# Minibinder variants against a SnoaL-like domain protein from Planctomycetia

Target sequence: MPPAAHVAERFAQALDHEEYHAASKLLADDCVYTCRGSTYRGPEAIIDSYRGHGDAASRDFDGIEYESRVEERADGMAVIEFVDQLTHRGKSHTFTSQQVIEVGDDGLIRRIEHVDLPGQREALETFLRECGVQG

Starting binder sequence: DDIIKELREAKEEFVKNPSAEGLKKVFKVIKKARKRFPDSAKLLKKLKRMFRRNYRISQKGGEEDEKRAEALLLDIIDFFEKVIAYLRRQERLQ

Backbone model:
Amino acid sequence: MPPAAHVAERFAQALDHEEYHAASKLLADDCVYTCRGSTYRGPEAIIDSYRGHGDAASRDFDGIEYESRVEERADGMAVIEFVDQLTHRGKSHTFTSQQVIEVGDDGLIRRIEHVDLPGQREALETFLRECGVQG
Amino acid sequence: DDIIKELREAKEEFVKNPSAEGLKKVFKVIKKARKRFPDSAKLLKKLKRMFRRNYRISQKGGEEDEKRAEALLLDIIDFFEKVIAYLRRQERLQ
Repeated sequence: MPPAAHVAERFAQALDHEEYHAASKLLADDCVYTCRGSTYRGPEAIIDSYRGHGDAASRDFDGIEYESRVEERADGMAVIEFVDQLTHRGKSHTFTSQQVIEVGDDGLIRRIEHVDLPGQREALETFLRECGVQG
Repeated sequence: DDIIKELREAKEEFVKNPSAEGLKKVFKVIKKARKRFPDSAKLLKKLKRMFRRNYRISQKGGEEDEKRAEALLLDIIDFFEKVIAYLRRQERLQ
């Protein structure tokens, strides 16, 4: 049975490369994703949420590169740290967030919880205003 | 619009038989589309990147690589239809 960090790494790598069908295969049918007060249930809804954010980013920025790091927590959950590197109108910004991943006994992801890190959303909002992406 | 038709033809040809020649044709038509639809240039750039990635994976030749490339073709098809819908809306507004 693969450790939670291994499954989370495969999931994060698929998302970093926008390989959503590959990412979907790592989700349990009853997987629950919570993000900023919203809940997405099942692989289709969950992947549509990730795809929607990726498509919007592709419209909004001159460039975006994704990378991630994964660590296993003492309680057996995995934490994915997503690092988004944005460029727009000659300016660069790095946005960092985390997602806590629970992997079930079948080796599939059963729960994903998005965690915003202190100050990150505010710094991103400032960057967007300076670049004219948000009015 | 002829550019939208050219995009579909290039996509269908590449999906049917991926090749370096087919990839070059997709890139050429995407370049034309970016000029015709400047408001969609970033979406078309993403589409280009997805085709490039699919081709690179398929060239590795492993069984897992072929499965991964096949899955990515499904992602390409899904995104392609969103791009076409957006281009058709832009075309109508012009």

All structures and effects described here are computed, and none rests on a binding measurement.

## Basic residues of binder helices 3 and 4

The variant K42R/R53M/R68K is predicted to weaken binding greatly. In the starting binder, K42 forms a salt bridge with target D62, R53 hydrogen-bonds to target H17, and both R53 and R68 pair with target E19. The variant has no reliable docked position. Removing both arginines beside E19 may be responsible, but the three swaps cannot be separated.

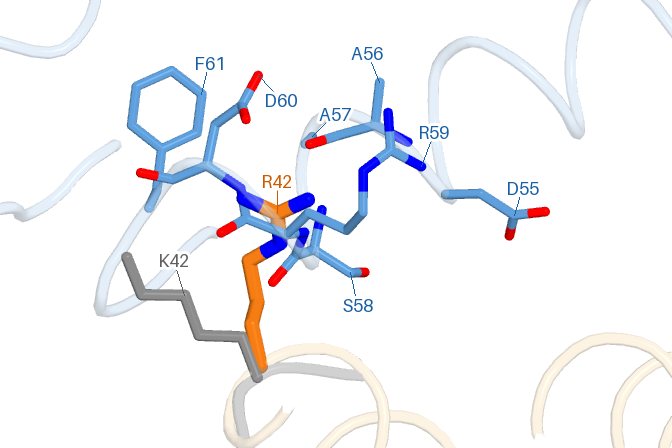
K42R near target D55 to F61, overlaid on the parent's pose, with the old side chain in gray, the new one in orange and target residues in blue. Throughout, dashed lines are the polar contacts of just the one model drawn; the text follows the consensus of the predictions, so the two can differ.

E81N/K82A/L93A is also predicted to destabilize the complex severely. Of these helix 4 residues, only K82 makes steady contact, pairing with target D55 while lying near the like charge of target R51. The variant's placement is uncertain, and although alanine cannot keep that salt bridge, the other swaps may contribute.

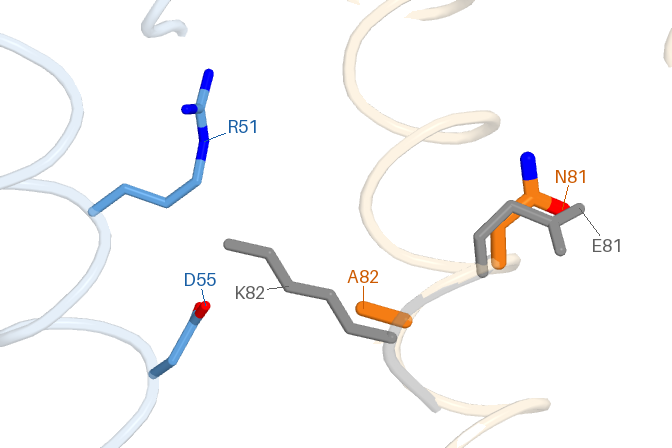
K82A and E81N with target R51 and D55, overlaid on the parent's pose.

R53L alone is predicted to weaken binding. The parent's arginine rests against target H17, hydrogen-bonds to it and pairs with target E19. Leucine offers neither polar interaction, which probably explains the decline, though no dependable pose emerges to confirm this.

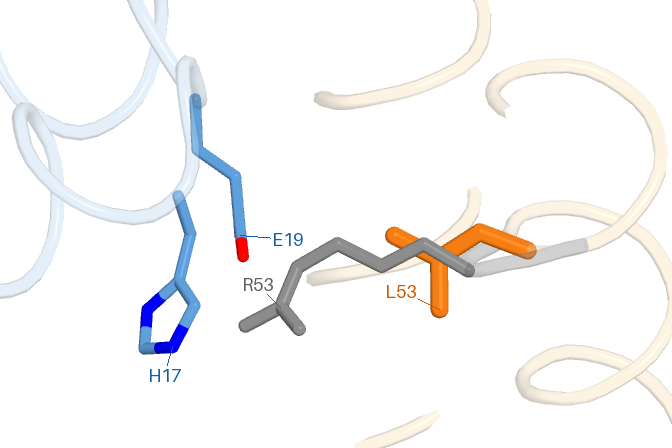
R53L beside target H17 and E19.

## Around target H17, H21 and K25

A71D is predicted to strengthen binding. Alanine in helix 4 only grazes target H21, whereas aspartate packs against it and forms a salt bridge with target K25. The new charge pair appears to outweigh the accompanying loss of a salt bridge between binder D75 and target R51. This variant becomes the parent sequence.

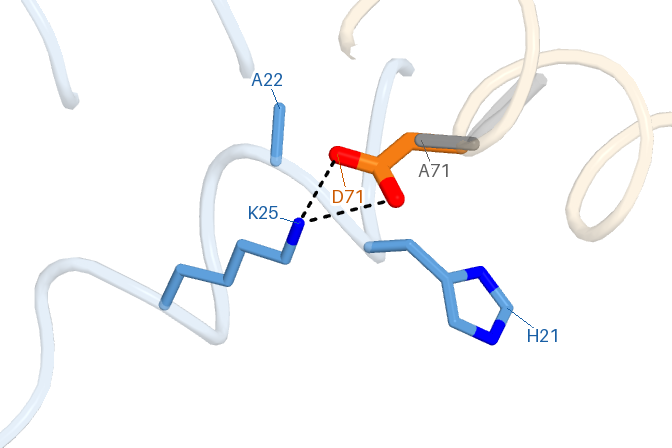
A71D with target H21, A22 and K25.

For R53K/L72S/Y86D, binding is predicted to weaken sharply, and the binder cannot be placed with confidence. In the parent, R53 packs and hydrogen-bonds at target H17, while L72 and Y86 merely brush target E19 and R59, respectively. Lysine keeps the charge but may not reproduce arginine's flat, hydrogen-bonding end group, though its effect is not isolated.

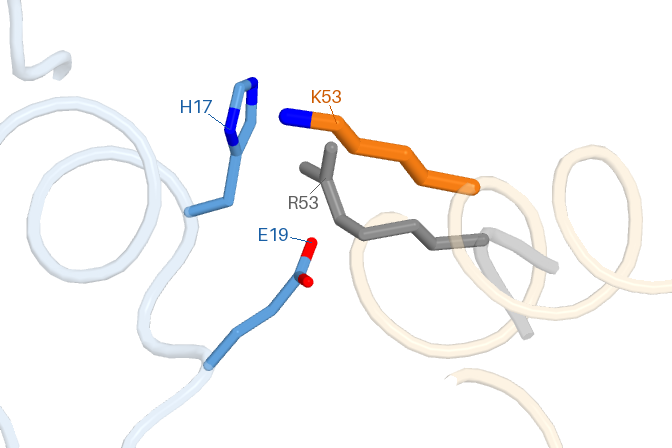
R53K with target H17 and E19, overlaid on the parent's pose.

The single swap R53I is predicted to destabilize the complex. Arginine's packing and hydrogen bond at target H17 disappear, and isoleucine finds no lasting contact. Together with R53L, this suggests that hydrophobic bulk cannot replace a long polar side chain here.

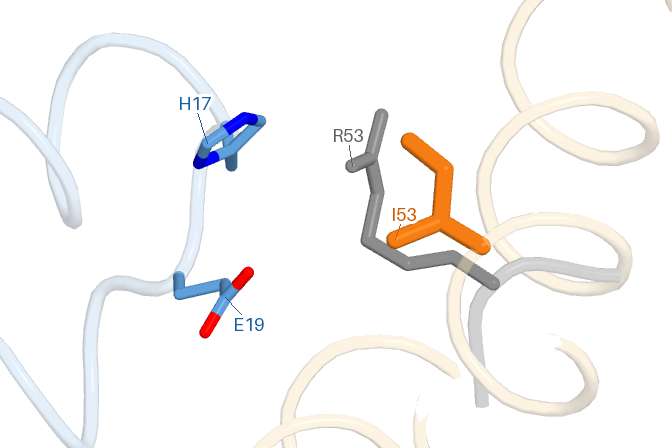
R53I next to target H17 and E19.

R53Q/D71S/L74H is predicted to weaken binding substantially. It alters three contacts at once: R53 with target H17, D71 with target H21 and K25, and L74 with target H21. Serine cannot form the salt bridge, and histidine makes a nonpolar contact more polar, but without a trustworthy pose these remain possible causes only.

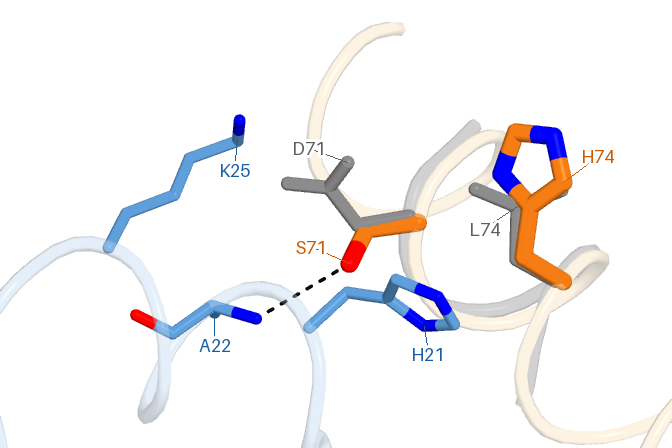
D71S and L74H near target H21, A22 and K25.

L43V/R68N/D75Y is predicted to destabilize the complex strongly, leaving the binding arrangement unresolved. The parent's L43 lies against target S58 and R59, and its R68 pairs with target E19. Binder D75 hydrogen-bonds to the backbone of target Y20 and H21 and to the H21 side chain. A small carboxylate suits backbone NH groups, and tyrosine probably cannot take its place, although the other swaps also alter contacts.

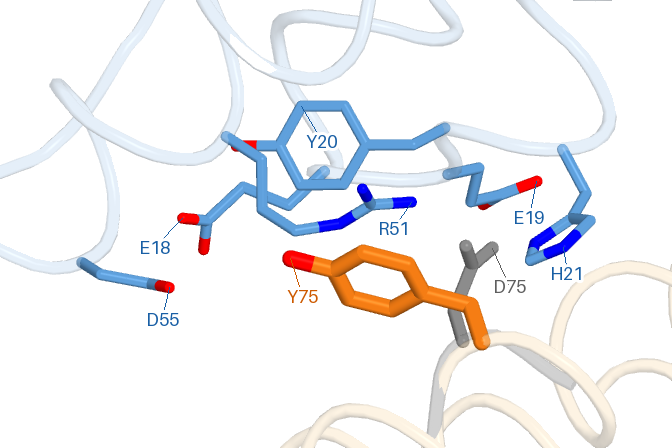
D75Y among target E18 to H21, R51 and D55, overlaid on the parent's pose.

## Target E18 and the stretch from D55 to E65

K42R/D65N/Q90E is predicted to stabilize the complex. In helix 3, R42 keeps lysine's salt bridge with target D62 and hydrogen bond to the target F61 backbone, and adds one to the target R59 backbone. Arginine's additional donors plausibly help, but binder positions 65 and 90, which have no steady contact before or after, could act indirectly. Meanwhile, binder K46 trades a hydrogen bond to target S58 for packing, and binder K67 comes near the like charge of target K25.

All three swaps enter the parent sequence. The result suggests that the earlier loss with K42R/R53M/R68K arose from the other two positions.

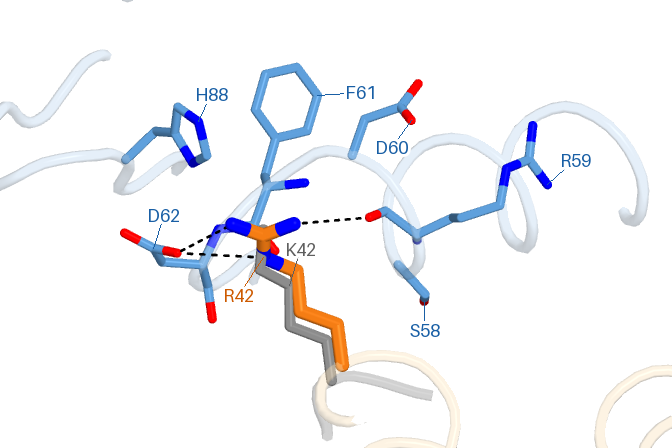
K42R with target S58 to D62 and H88.

The variant R49K/L74M/K82G is predicted to weaken binding. Binder position 49 switches its salt bridge from target E18 to target E65, and M74 packs against target H21 as leucine did. Glycine at 82 gives up the salt bridge with target D55 and may loosen helix 4. The like-charge encounters of binder K82 with target R51 and binder K67 with target K25 vanish, apparently without compensating.

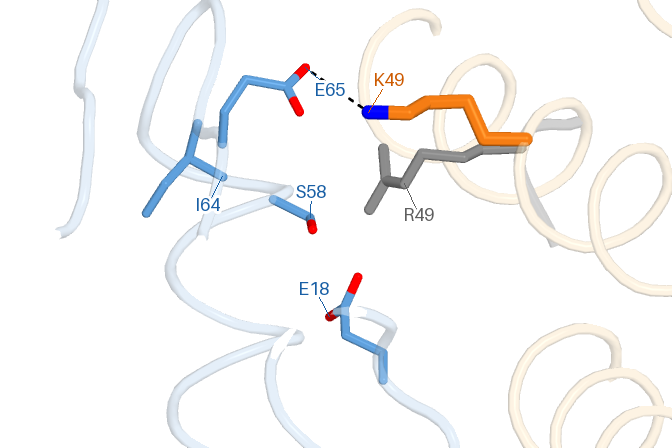
R49K with target E18, S58, I64 and E65.

## Binder helix 4 along target E19 to H21

With L72R/D75Y/Y86M, the complex is predicted to be heavily destabilized, and no credible pose is found. The parent's L72 has little contact, but Y86 packs against and hydrogen-bonds to target R59. Binder D75 holds the target backbone at Y20 and H21 and, in this parent, again pairs with target R51. Losing those polar interactions is a likely cause, though not a separable one.

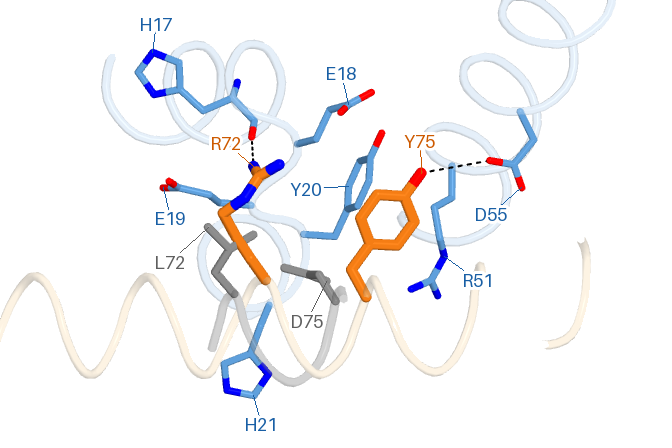
D75Y and L72R near target H17 to H21, R51 and D55.

L74V/D75L/F79I is predicted to weaken binding markedly, with the binder's position in doubt. Leucine at 75 is close to aspartate in size but cannot accept its hydrogen bonds, hinting that polarity matters as well as fit. The other swaps shrink the side chains resting on target H21 and D55, and β-branched residues are also less favorable in a helix.

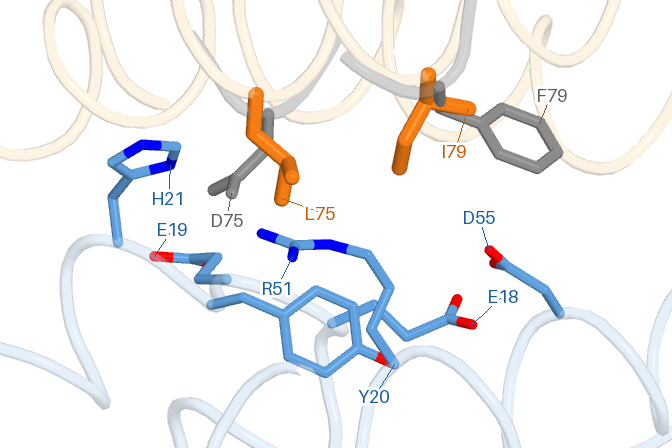
D75L and F79I with target E18 to H21, R51 and D55, overlaid on the parent's pose.

R42D/R68A/D71Y is likewise predicted to destabilize the complex greatly. It removes the binder's partners in the salt bridges with target D62, E19 and K25, respectively. Aspartate at 42 would also face the target's acidic D60 and D62 if the binder stayed in place, but the variant's docking is too uncertain to tell.

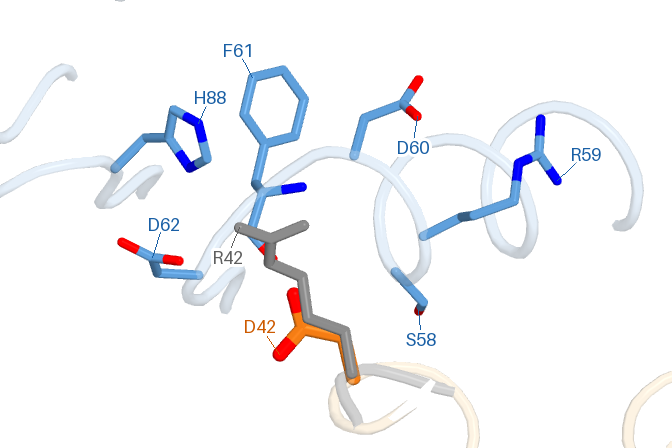
R42D beside target S58 to D62 and H88, overlaid on the parent's pose.

Binding is predicted to weaken drastically with D71T/L74H/D75L. All three parent residues pack against target H21, and the aspartates also pair with target K25 and R51. No convincing pose remains, perhaps because the swaps strip both charges and the D75 hydrogen bonds from one patch.

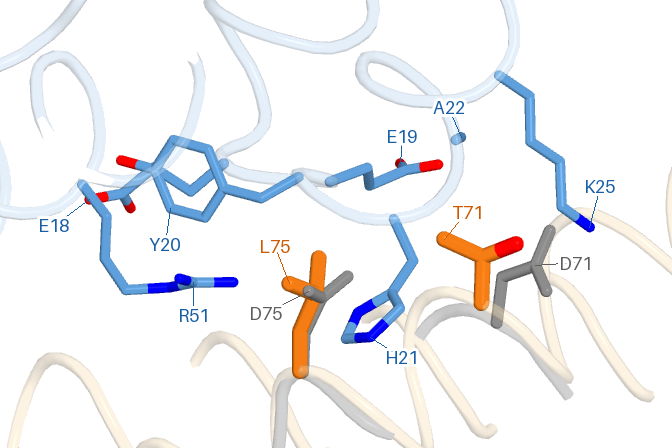
D75L and D71T with target E18 to A22, K25 and R51, overlaid on the parent's pose.

## The flanks of the interface

S40T/K67E/Y86D is predicted to strengthen binding. Binder K67 sat near the like charge of target K25, and glutamate turns that encounter into a salt bridge. Farther along helix 4, D86 replaces tyrosine's packing and hydrogen bond at target R59 with another salt bridge. Position 40 has no steady contact in either form.

Better charge matching is the likely explanation, although no swap is isolated. Y86D was therefore probably not the main problem in R53K/L72S/Y86D. All three swaps are carried into the parent sequence.

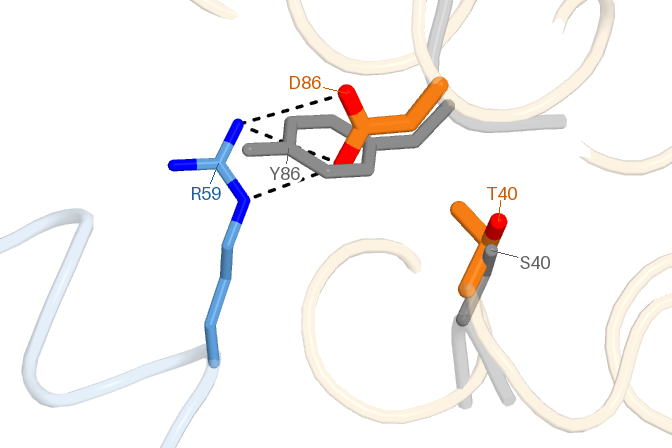
Y86D and S40T, with target R59.

I57F in helix 3 is predicted to destabilize the complex. Both side chains make only glancing contact with target E19, but binder R68 stops packing against that residue. The larger ring may disturb R68, although the contacts offer little further explanation.

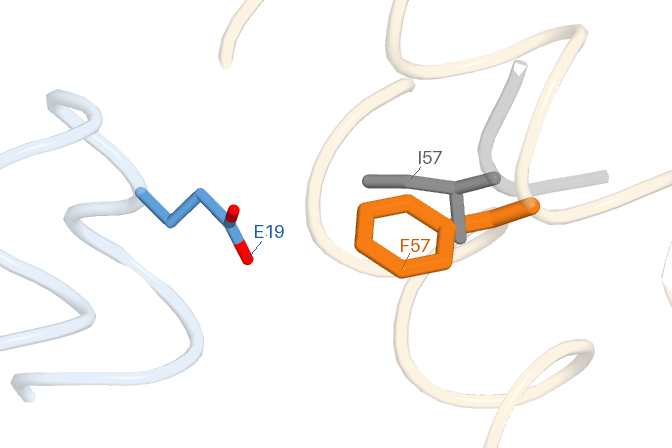
I57F near target E19.

## What the target favors

The best design combines A71D, K42R/D65N/Q90E and S40T/K67E/Y86D. It is predicted to bind much more strongly than the starting binder, through a confidently modelled interface.

Final binder sequence: DDIIKELREAKEEFVKNPSAEGLKKVFKVIKKARKRFPDTARLLKKLKRMFRRNYRISQKGGEENEERAEDLLLDIIDFFEKVIADLRREERLQ

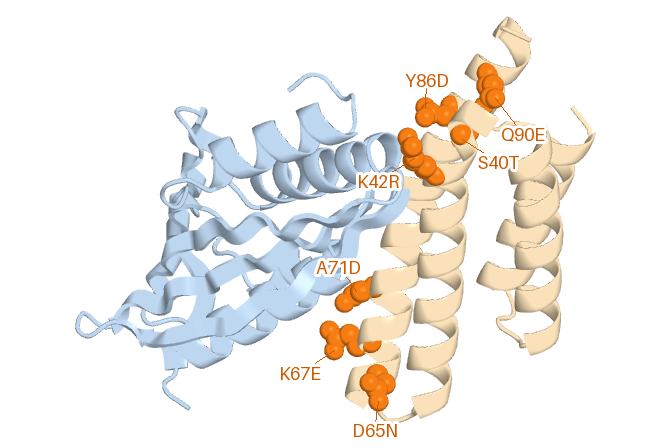
The whole final complex, with the target in pale blue, the binder in pale orange and side chains that differ from the start as orange spheres.

The predictions favor long basic side chains on binder helix 3. R42 pairs with target D62 and hydrogen-bonds to the nearby backbone, K46 pairs with target E18 and D55, R49 with target E18, and R53 engages target H17 and E19. On helix 4, R68 and K82 add salt bridges with target E19 and D55.

Opposite the target's basic residues, the predictions favor acids on helix 4: E67 and D71 for target K25, D78 for target R51, and D86 for target R59. Binder D75 supplies a compact hydrogen-bond acceptor for the target backbone at Y20 and H21. Nonpolar packing comes from binder L43 against target S58 and R59, L74 against target H21, and F79 against target D55.

Single swaps support aspartate at binder position 71 and argue against leucine or isoleucine at 53 and phenylalanine at 57. The predictions also disfavor replacing D75 with a bulky or nonpolar residue, reversing the charge at 42, or removing it at 68 or 82, though that evidence comes only from combined swaps.